Client: What is the starting design, and how does it sit?

Consultant: It is a nanobody against the ribonuclease P protein component from Candidatus Falkowbacteria.

Target: MLPKENRITKKNEFDAFFGKEFKRAGGYSVSSKNFVIKSIMKKDGKSRIGFIINTKVDKRASVRNKIKRQVREVFHMNLNNLKKTVEILVVIQKGAKSLDFGQIEEEIVDLLKKMQLL

Starting binder: QVQLVESGGGLVQAGGSLRLSCAASGFSISTYQAYWYRQAPGKEREWVAAITPEGLITRYADSVKGRFTISRDNAKNTVYLQMNSLKPEDTAVYYCNVRNQRSPDINSKYWGQGTQVTVSA

Predicted complex (target, then binder):
Amino acid sequence: MLPKENRITKKNEFDAFFGKEFKRAGGYSVSSKNFVIKSIMKKDGKSRIGFIINTKVDKRASVRNKIKRQVREVFHMNLNNLKKTVEILVVIQKGAKSLDFGQIEEEIVDLLKKMQLL
Amino acid sequence: QVQLVESGGGLVQAGGSLRLSCAASGFSISTYQAYWYRQAPGKEREWVAAITPEGLITRYADSVKGRFTISRDNAKNTVYLQMNSLKPEDTAVYYCNVRNQRSPDINSKYWGQGTQVTVSA
């Protein structure tokens, strides 16, 4: 399970990934069919990952929470492979609910490599 | 030359056990995350299990959780799948896959040729 110190949980911390604040921080964004990943470099501390899934993906909270857990587990398995200390936001898109863990991980890892974080 | 070779498949009665092996040659598996996939006739290939390079974190598909165990022996350059309490629904070709998550190059992932597992009622 992804450790609590590696999670972004506060609403105001998510705001850093949008708008002028994101650009000012030197934020970088890549996307695939099923995910958008945004990153902000950190000088020190620990990498942290936050997860957003819109109700349009599925209106049932149990389904959205299952998908979010699978994505969080991908980051848990890859946490020690990160080349840089970063704040990451993962935006989960509608198509993700049809994916198994292996498909989720492959797509996310490919994005992280494009971002030079793996 | 680089390859992964699965072995240990076969015919087994329901309730039985098999242990699959995936031996790597031509490269060291120790920095690779390892996976098992399977494909039943007429179905899409599906993920079964994953293990980190150091062996500390494992994950399983819901359909096999509690029955299957992925493991690895980096000194022997081999990944394993212990399959217990086998069901006819487990009948498939099982594939080993490894990926170096820290490598950006095209040599970051390899697949085996597969081994057949058949579970009779």
């Amino acid at each position: 399970m992804l450790p609590k110190e590696n999670r972004i949980t506060k609403k105001n911390e998510f705001d850093a990934f949008f708008g002028k604040e994101f650009k000012r921080a030197g934020g970088y964004s890549v996307s695939s069919k099923n995910f958008v990943i945004k990153s902000i470099m950190k000088k020190d501390g620990k990498s942290r990952i936050g997860f957003i899934i819109n109700t349009k993906v599925d209106k049932r909270a149990s389904v959205r929470n299952k998908i979010k857990r699978q994505v969080r587990e991908v980051f848990h398995m890859n946490l020690n492979n990160l080349k840089k200390t970063v704040e990451i936001l993962v935006v989960i898109q509608k198509g993700a609910k049809s994916l198994d863990f292996g498909q989720i991980e492959e797509e996310i890892v490919d994005l992280l490599k494009k971002m030079q974080l793996l | 030359q680089v390859q992964l070779v699965e072995s240990g498949g076969g015919l087994v009665q329901a309730g039985g056990s098999l242990r699959l092996s995936c031996a790597a040659s031509g490269f060291s598996i120790s920095t690779y995350q390892a996976y098992w996939y399977r494909q039943a006739p007429g179905k899409e290939r599906e993920w079964v299990a994953a293990i980190t390079p150091e062996g500390l974190i494992t994950r399983y598909a819901d359909s096999v959780k509690g029955r299957f165990t992925i493991s690895r022996d980096n000194a022997k350059n081999t990944v394993y799948l212990q399959m217990n309490s086998l069901k006819p629904e487990d009948t498939a070709v099982y594939y080993c896959n490894v990926r170096n998550q820290r490598s950006p190059d095209i040599n970051s992932k390899y697949w085996g040729q597969g081994t057949q597992v058949t579970v009779s009622a």

Numbering is sequential along each chain, not an antibody scheme. All structures and binding effects here are computed and would need experimental confirmation.

The binder lies across a mostly helical face. Its Q33, A50, T52, I57 and R59 surround target M77, while its Q33, Y35 and Q101 hydrogen-bond to target E105. Framework W47 rests on target F101 and G102. Binder R59, D62 and K109 form salt bridges with target E73, K66 and E106, respectively.

Client: The first trial is Q33->H with I57->T. Q33 touches target M77 and E105, and I57 lies against H76 and M77. What happens to affinity?

Consultant: Predicted affinity falls sharply. H33 bonds to M77's backbone instead of E105, T57 only grazes the helix, and binder Q101 loses its hydrogen bonds. Threonine probably covers the greasy methionine less well.

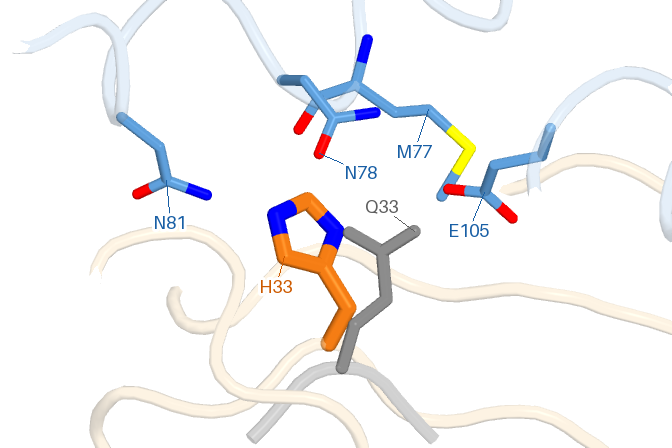
Q33->H beside target M77, N78, N81 and E105, with the old side chain gray, the new one orange and target residues blue. Each close-up shows one of several predicted models, with close polar atoms joined by dashes; a bond that most other predictions lack is treated as absent in the text.

Client: Binder E54 and N100 just brush target N80 and K113, respectively. Does E54->P with N100->V stick better?

Consultant: No, predicted binding is much worse, with no reliable placement. Such faint contacts don't explain that; proline may distort CDR2.

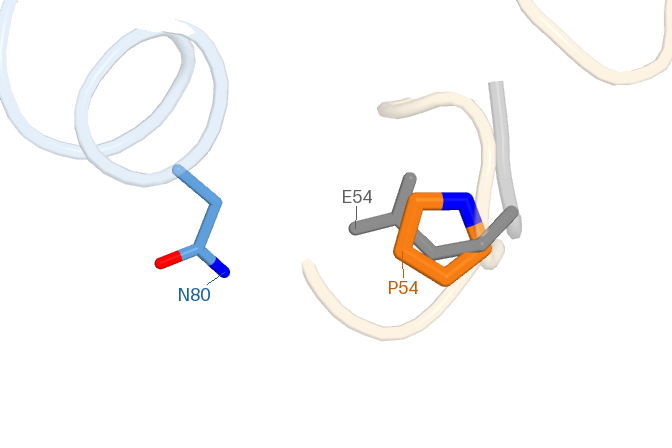
E54->P beside target N80.

Client: Binder I51 grazes target M77, and S108 grazes K113. Does I51->L with S108->P hold more tightly?

Consultant: Seemingly not; its modelled grip loosens. L51 still grazes M77 and P108 makes no lasting contact, so the cost may lie in loop shape.

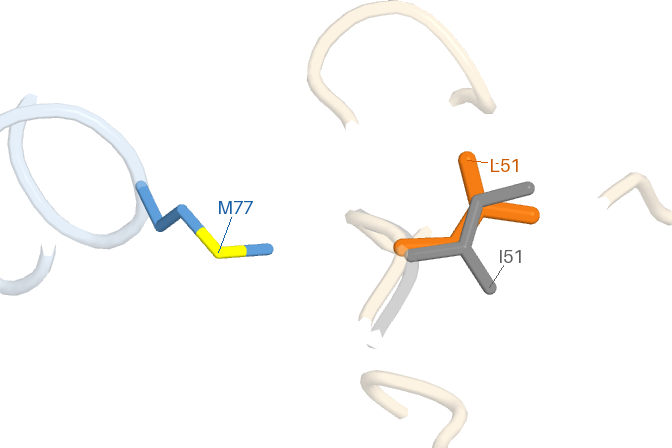
I51->L beside target M77.

Client: What about R99->N with S108->W? R99 lightly touches target G102 and E106, and S108 brushes K113.

Consultant: Predicted affinity drops steeply, and the binder finds no convincing position. Losing a positive charge near an acidic helix could matter, as could tryptophan's bulk.

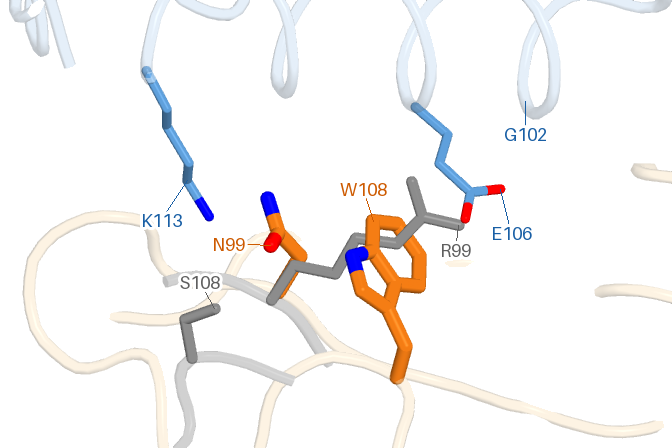
R99->N and S108->W with target G102, E106 and K113.

Client: Does N100->D with Q101->N help? N100 skims target K113; Q101 bonds to N78 and E105 and leans on V109.

Consultant: No, predicted binding stays roughly where it was. N101 keeps those contacts, and D100 makes a backbone hydrogen bond with K113. The shorter amide apparently still reaches.

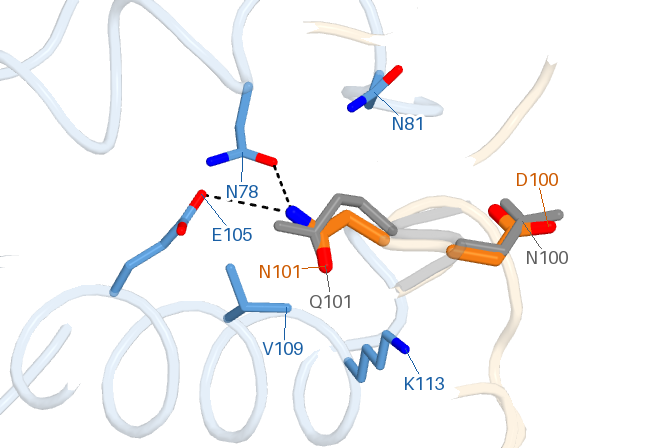
Q101->N and N100->D with target N78, N81, E105, V109 and K113.

Client: Next is Y35->N with R59->K. Y35 bonds to target E105; R59 pairs with E73, bonds to H76 and covers M77. Is the hold tighter?

Consultant: Seemingly yes, in the model, and this becomes the running best. K59 keeps arginine's contacts, while N35 scarcely reaches E105. Binder Q101 releases N78, but binder R99 gains salt bridges to E106 and D110. Removing the tyrosine may let CDR3 settle against those acids, though neither swap is isolated.

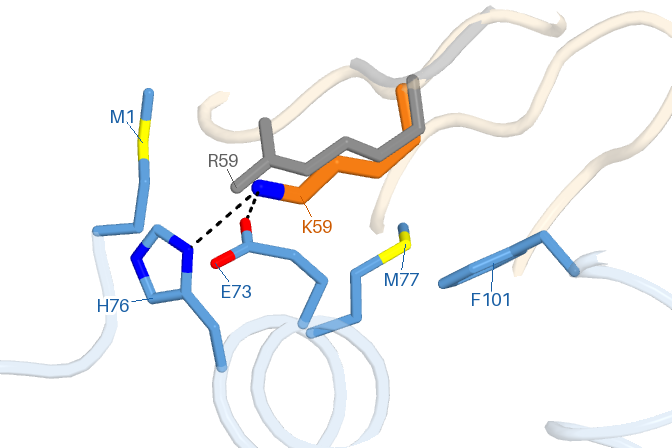
R59->K with target M1, E73, H76, M77 and F101.

Client: On that design, N100 has a backbone bond with target K113, and P104 skims K83, K113 and L118. What do N100->Y and P104->I do?

Consultant: They greatly lower predicted affinity. Y100 keeps the bond, but I104 has no stable contact. Binder R99 trades E106 and D110 for E105, and binder D62 trades K66 for R69. Perhaps the proline braces CDR3.

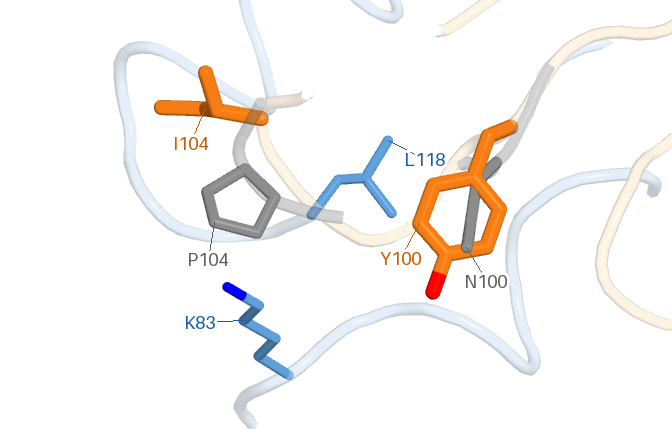
P104->I and N100->Y with target K83 and L118.

Client: Binder R102 bonds to target N81, and K109 pairs with E106. Does R102->S with K109->S improve binding?

Consultant: No, it is predicted to be far worse. S102 only brushes N81 and its surroundings, S109 loses contact, and the distant bridge to target K66 goes. Serine probably lacks the reach and charge.

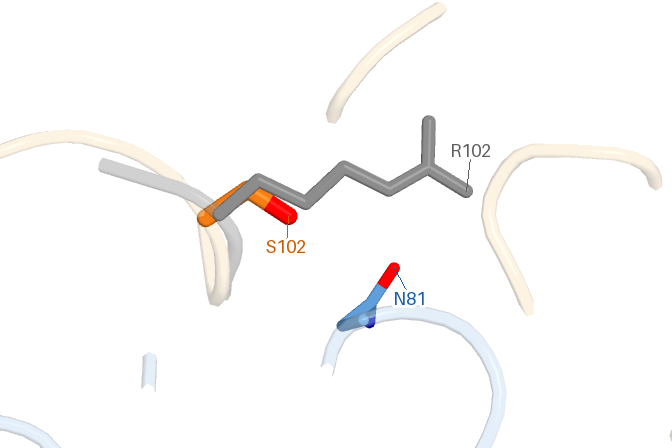
R102->S beside target N81.

Client: Does Q33->N with K59->R grip harder? Q33 touches target M77 and E105, and K59 meets E73, H76 and M77.

Consultant: Seemingly not; the computed grip loosens greatly. N33 keeps E105 but leaves M77. R59 adds F101 but drops its H76 bond, and binder R99 loses its E106 bridge. Glutamine's length may matter.

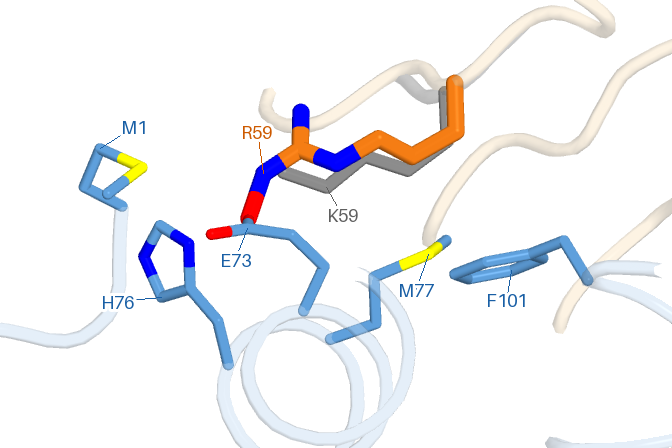
K59->R with target M1, E73, H76, M77 and F101.

Client: Binder N35 and I51 only skim target E105 and M77, respectively. What do N35->T and I51->L do?

Consultant: Predicted affinity falls a long way. T35 makes no steady contact, L51 still skims M77, and binder D62 loses K66. These small changes don't explain the size of the loss.

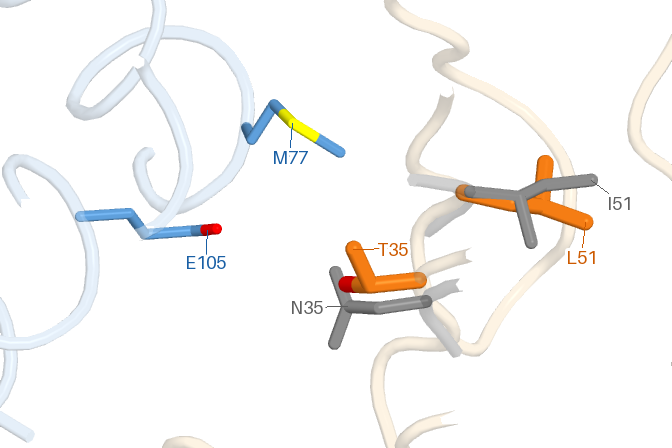
I51->L and N35->T with target M77 and E105.

Client: Does Q33->K with I57->F stick better? Q33 meets target M77 and E105; I57 covers H76 and M77.

Consultant: No, modelled binding is much worse, and no dependable arrangement emerges. Lysine might seem suited to E105, but either swap could disturb the fit around M77.

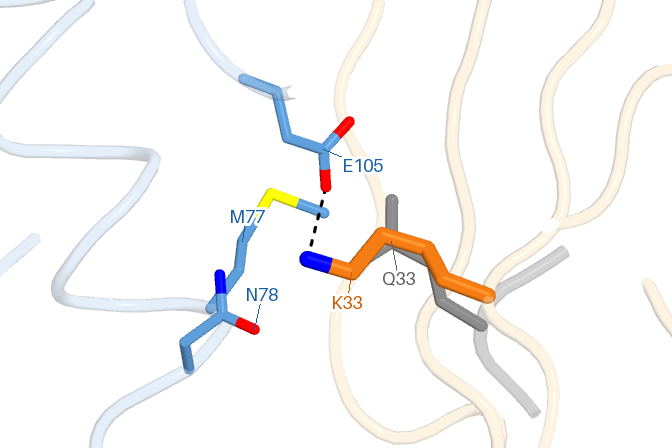
Q33->K with target M77, N78 and E105.

Client: Binder A50 rests on target M77, which I51 brushes. Does A50->S with I51->L tighten the hold?

Consultant: Seemingly not; the predicted hold is far looser. Both new residues only graze the target, binder Q33 leaves M77, and binder K59 loses its H76 bond. A hydroxyl may suit methionine poorly, though I51->L also appears in other weakened variants.

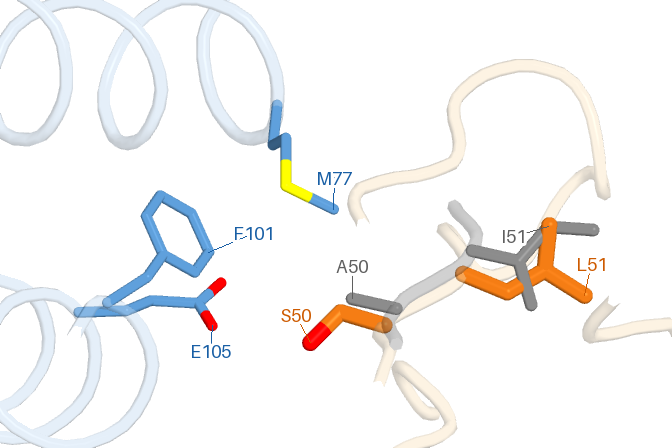
A50->S and I51->L with target M77, F101 and E105.

Client: What about I57->L with R99->I? I57 covers target H76 and M77; R99 lies along V109 and pairs with E106 and D110.

Consultant: Predicted affinity plunges, leaving no trustworthy placement. Isoleucine cannot form salt bridges, and leucine's different branching may also fit poorly.

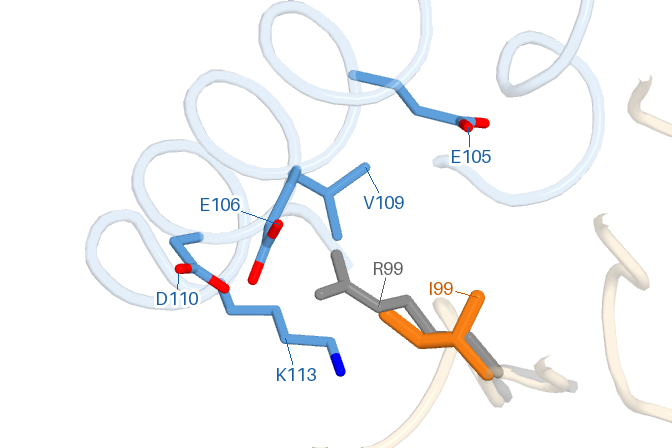
R99->I with target E105, E106, V109, D110 and K113.

Client: Does K59->R with Q101->H improve things? K59 meets target E73, H76 and M77, while Q101 bonds to E105 and touches V109.

Consultant: Yes, predicted binding improves, making this the running best. R59 keeps lysine's contacts. H101 bonds to N78 and lies against E105 and V109. Binder R99 exchanges its E106 bridge for a bond to that residue's backbone, and binder Q33 leaves M77. Histidine's polar ring plausibly combines packing with hydrogen bonding, though the credit belongs to the pair.

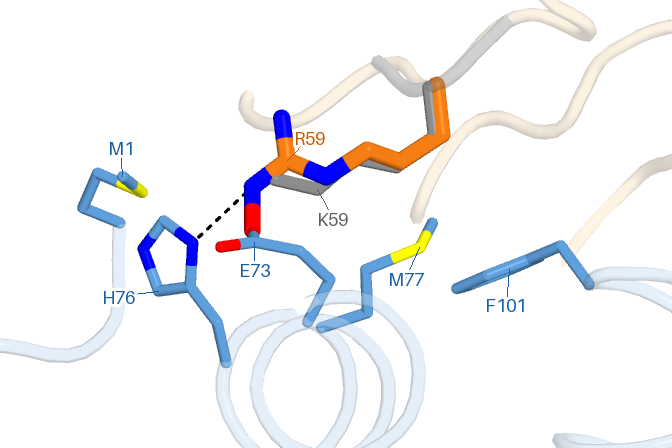
K59->R with target M1, E73, H76, M77 and F101.

Client: R99 now touches target E106, V109 and D110, close to the like-charged K113, and I57 still covers H76 and M77. Does I57->P with R99->T hold tighter?

Consultant: Seemingly not; the modelled grip weakens drastically, with no credible position. Threonine cannot bridge to D110, and proline may bend CDR2.

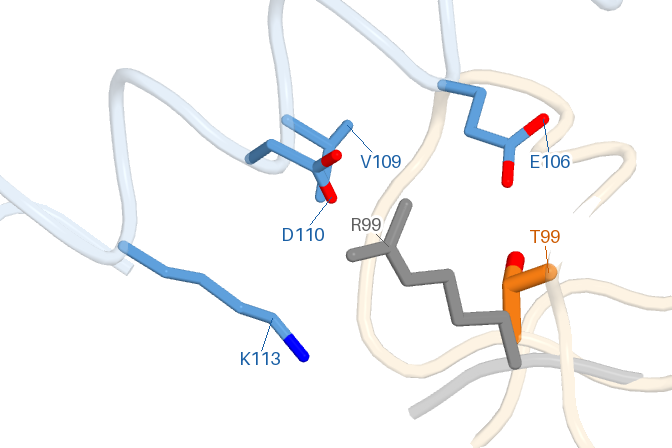
R99->T with target E106, V109, D110 and K113, the variant overlaid on the earlier design's pose.

Client: And R99->N with S103->Q? R99 has those same partners, and S103 has a backbone bond with target K113.

Consultant: Predicted affinity is far lower, again without a reliable placement. Any relief from repulsion near K113 probably fails to repay losing arginine's reach and charge.

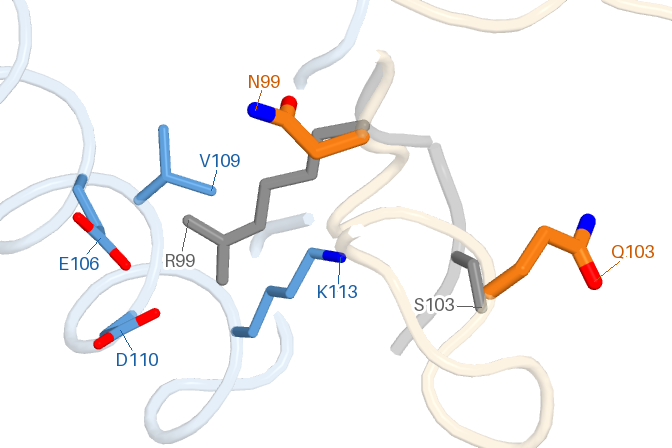
R99->N and S103->Q with target E106, V109, D110 and K113, the variant overlaid on the earlier design's pose.

Client: Which design is best overall?

Consultant: The one carrying Y35->N and Q101->H, with position 59 back to arginine. It is predicted to bind far better than the start, and its modelled interface is confident.

Final binder: QVQLVESGGGLVQAGGSLRLSCAASGFSISTYQANWYRQAPGKEREWVAAITPEGLITRYADSVKGRFTISRDNAKNTVYLQMNSLKPEDTAVYYCNVRNHRSPDINSKYWGQGTQVTVSA

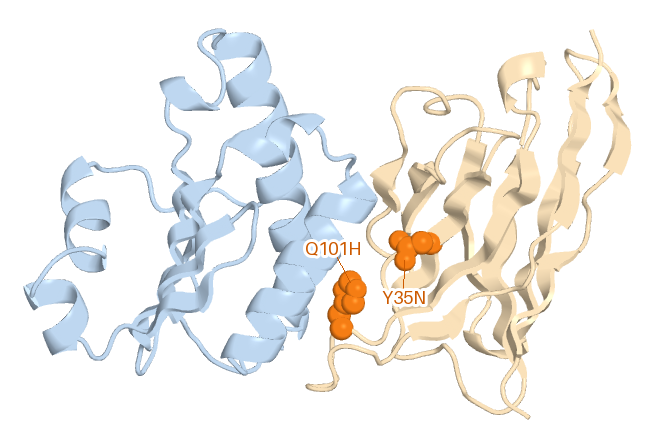
The final complex, target pale blue and binder pale orange, with side chains that differ from the start as orange spheres.

Client: So what does this target want?

Consultant: The predictions favor covering target H76 and M77 with binder I57, supported by T52, and keeping W47 against F101 and G102. They favor complementary charges: arginine or lysine at binder 59 for E73, D62 for K66, R99 for D110 and K109 for E106. Binder Q33 supplies a hydrogen bond to E105, R102 reaches N81, and CDR3 makes backbone bonds with K113. Asparagine at 35 works well together with histidine at 101, between target N78, E105 and V109.

They argue against neutral residues at binder 99, replacing Q33 or I57, leucine at 51, and shortening R102 and K109 together. Because the swaps come in pairs, each single-position warning remains an inference.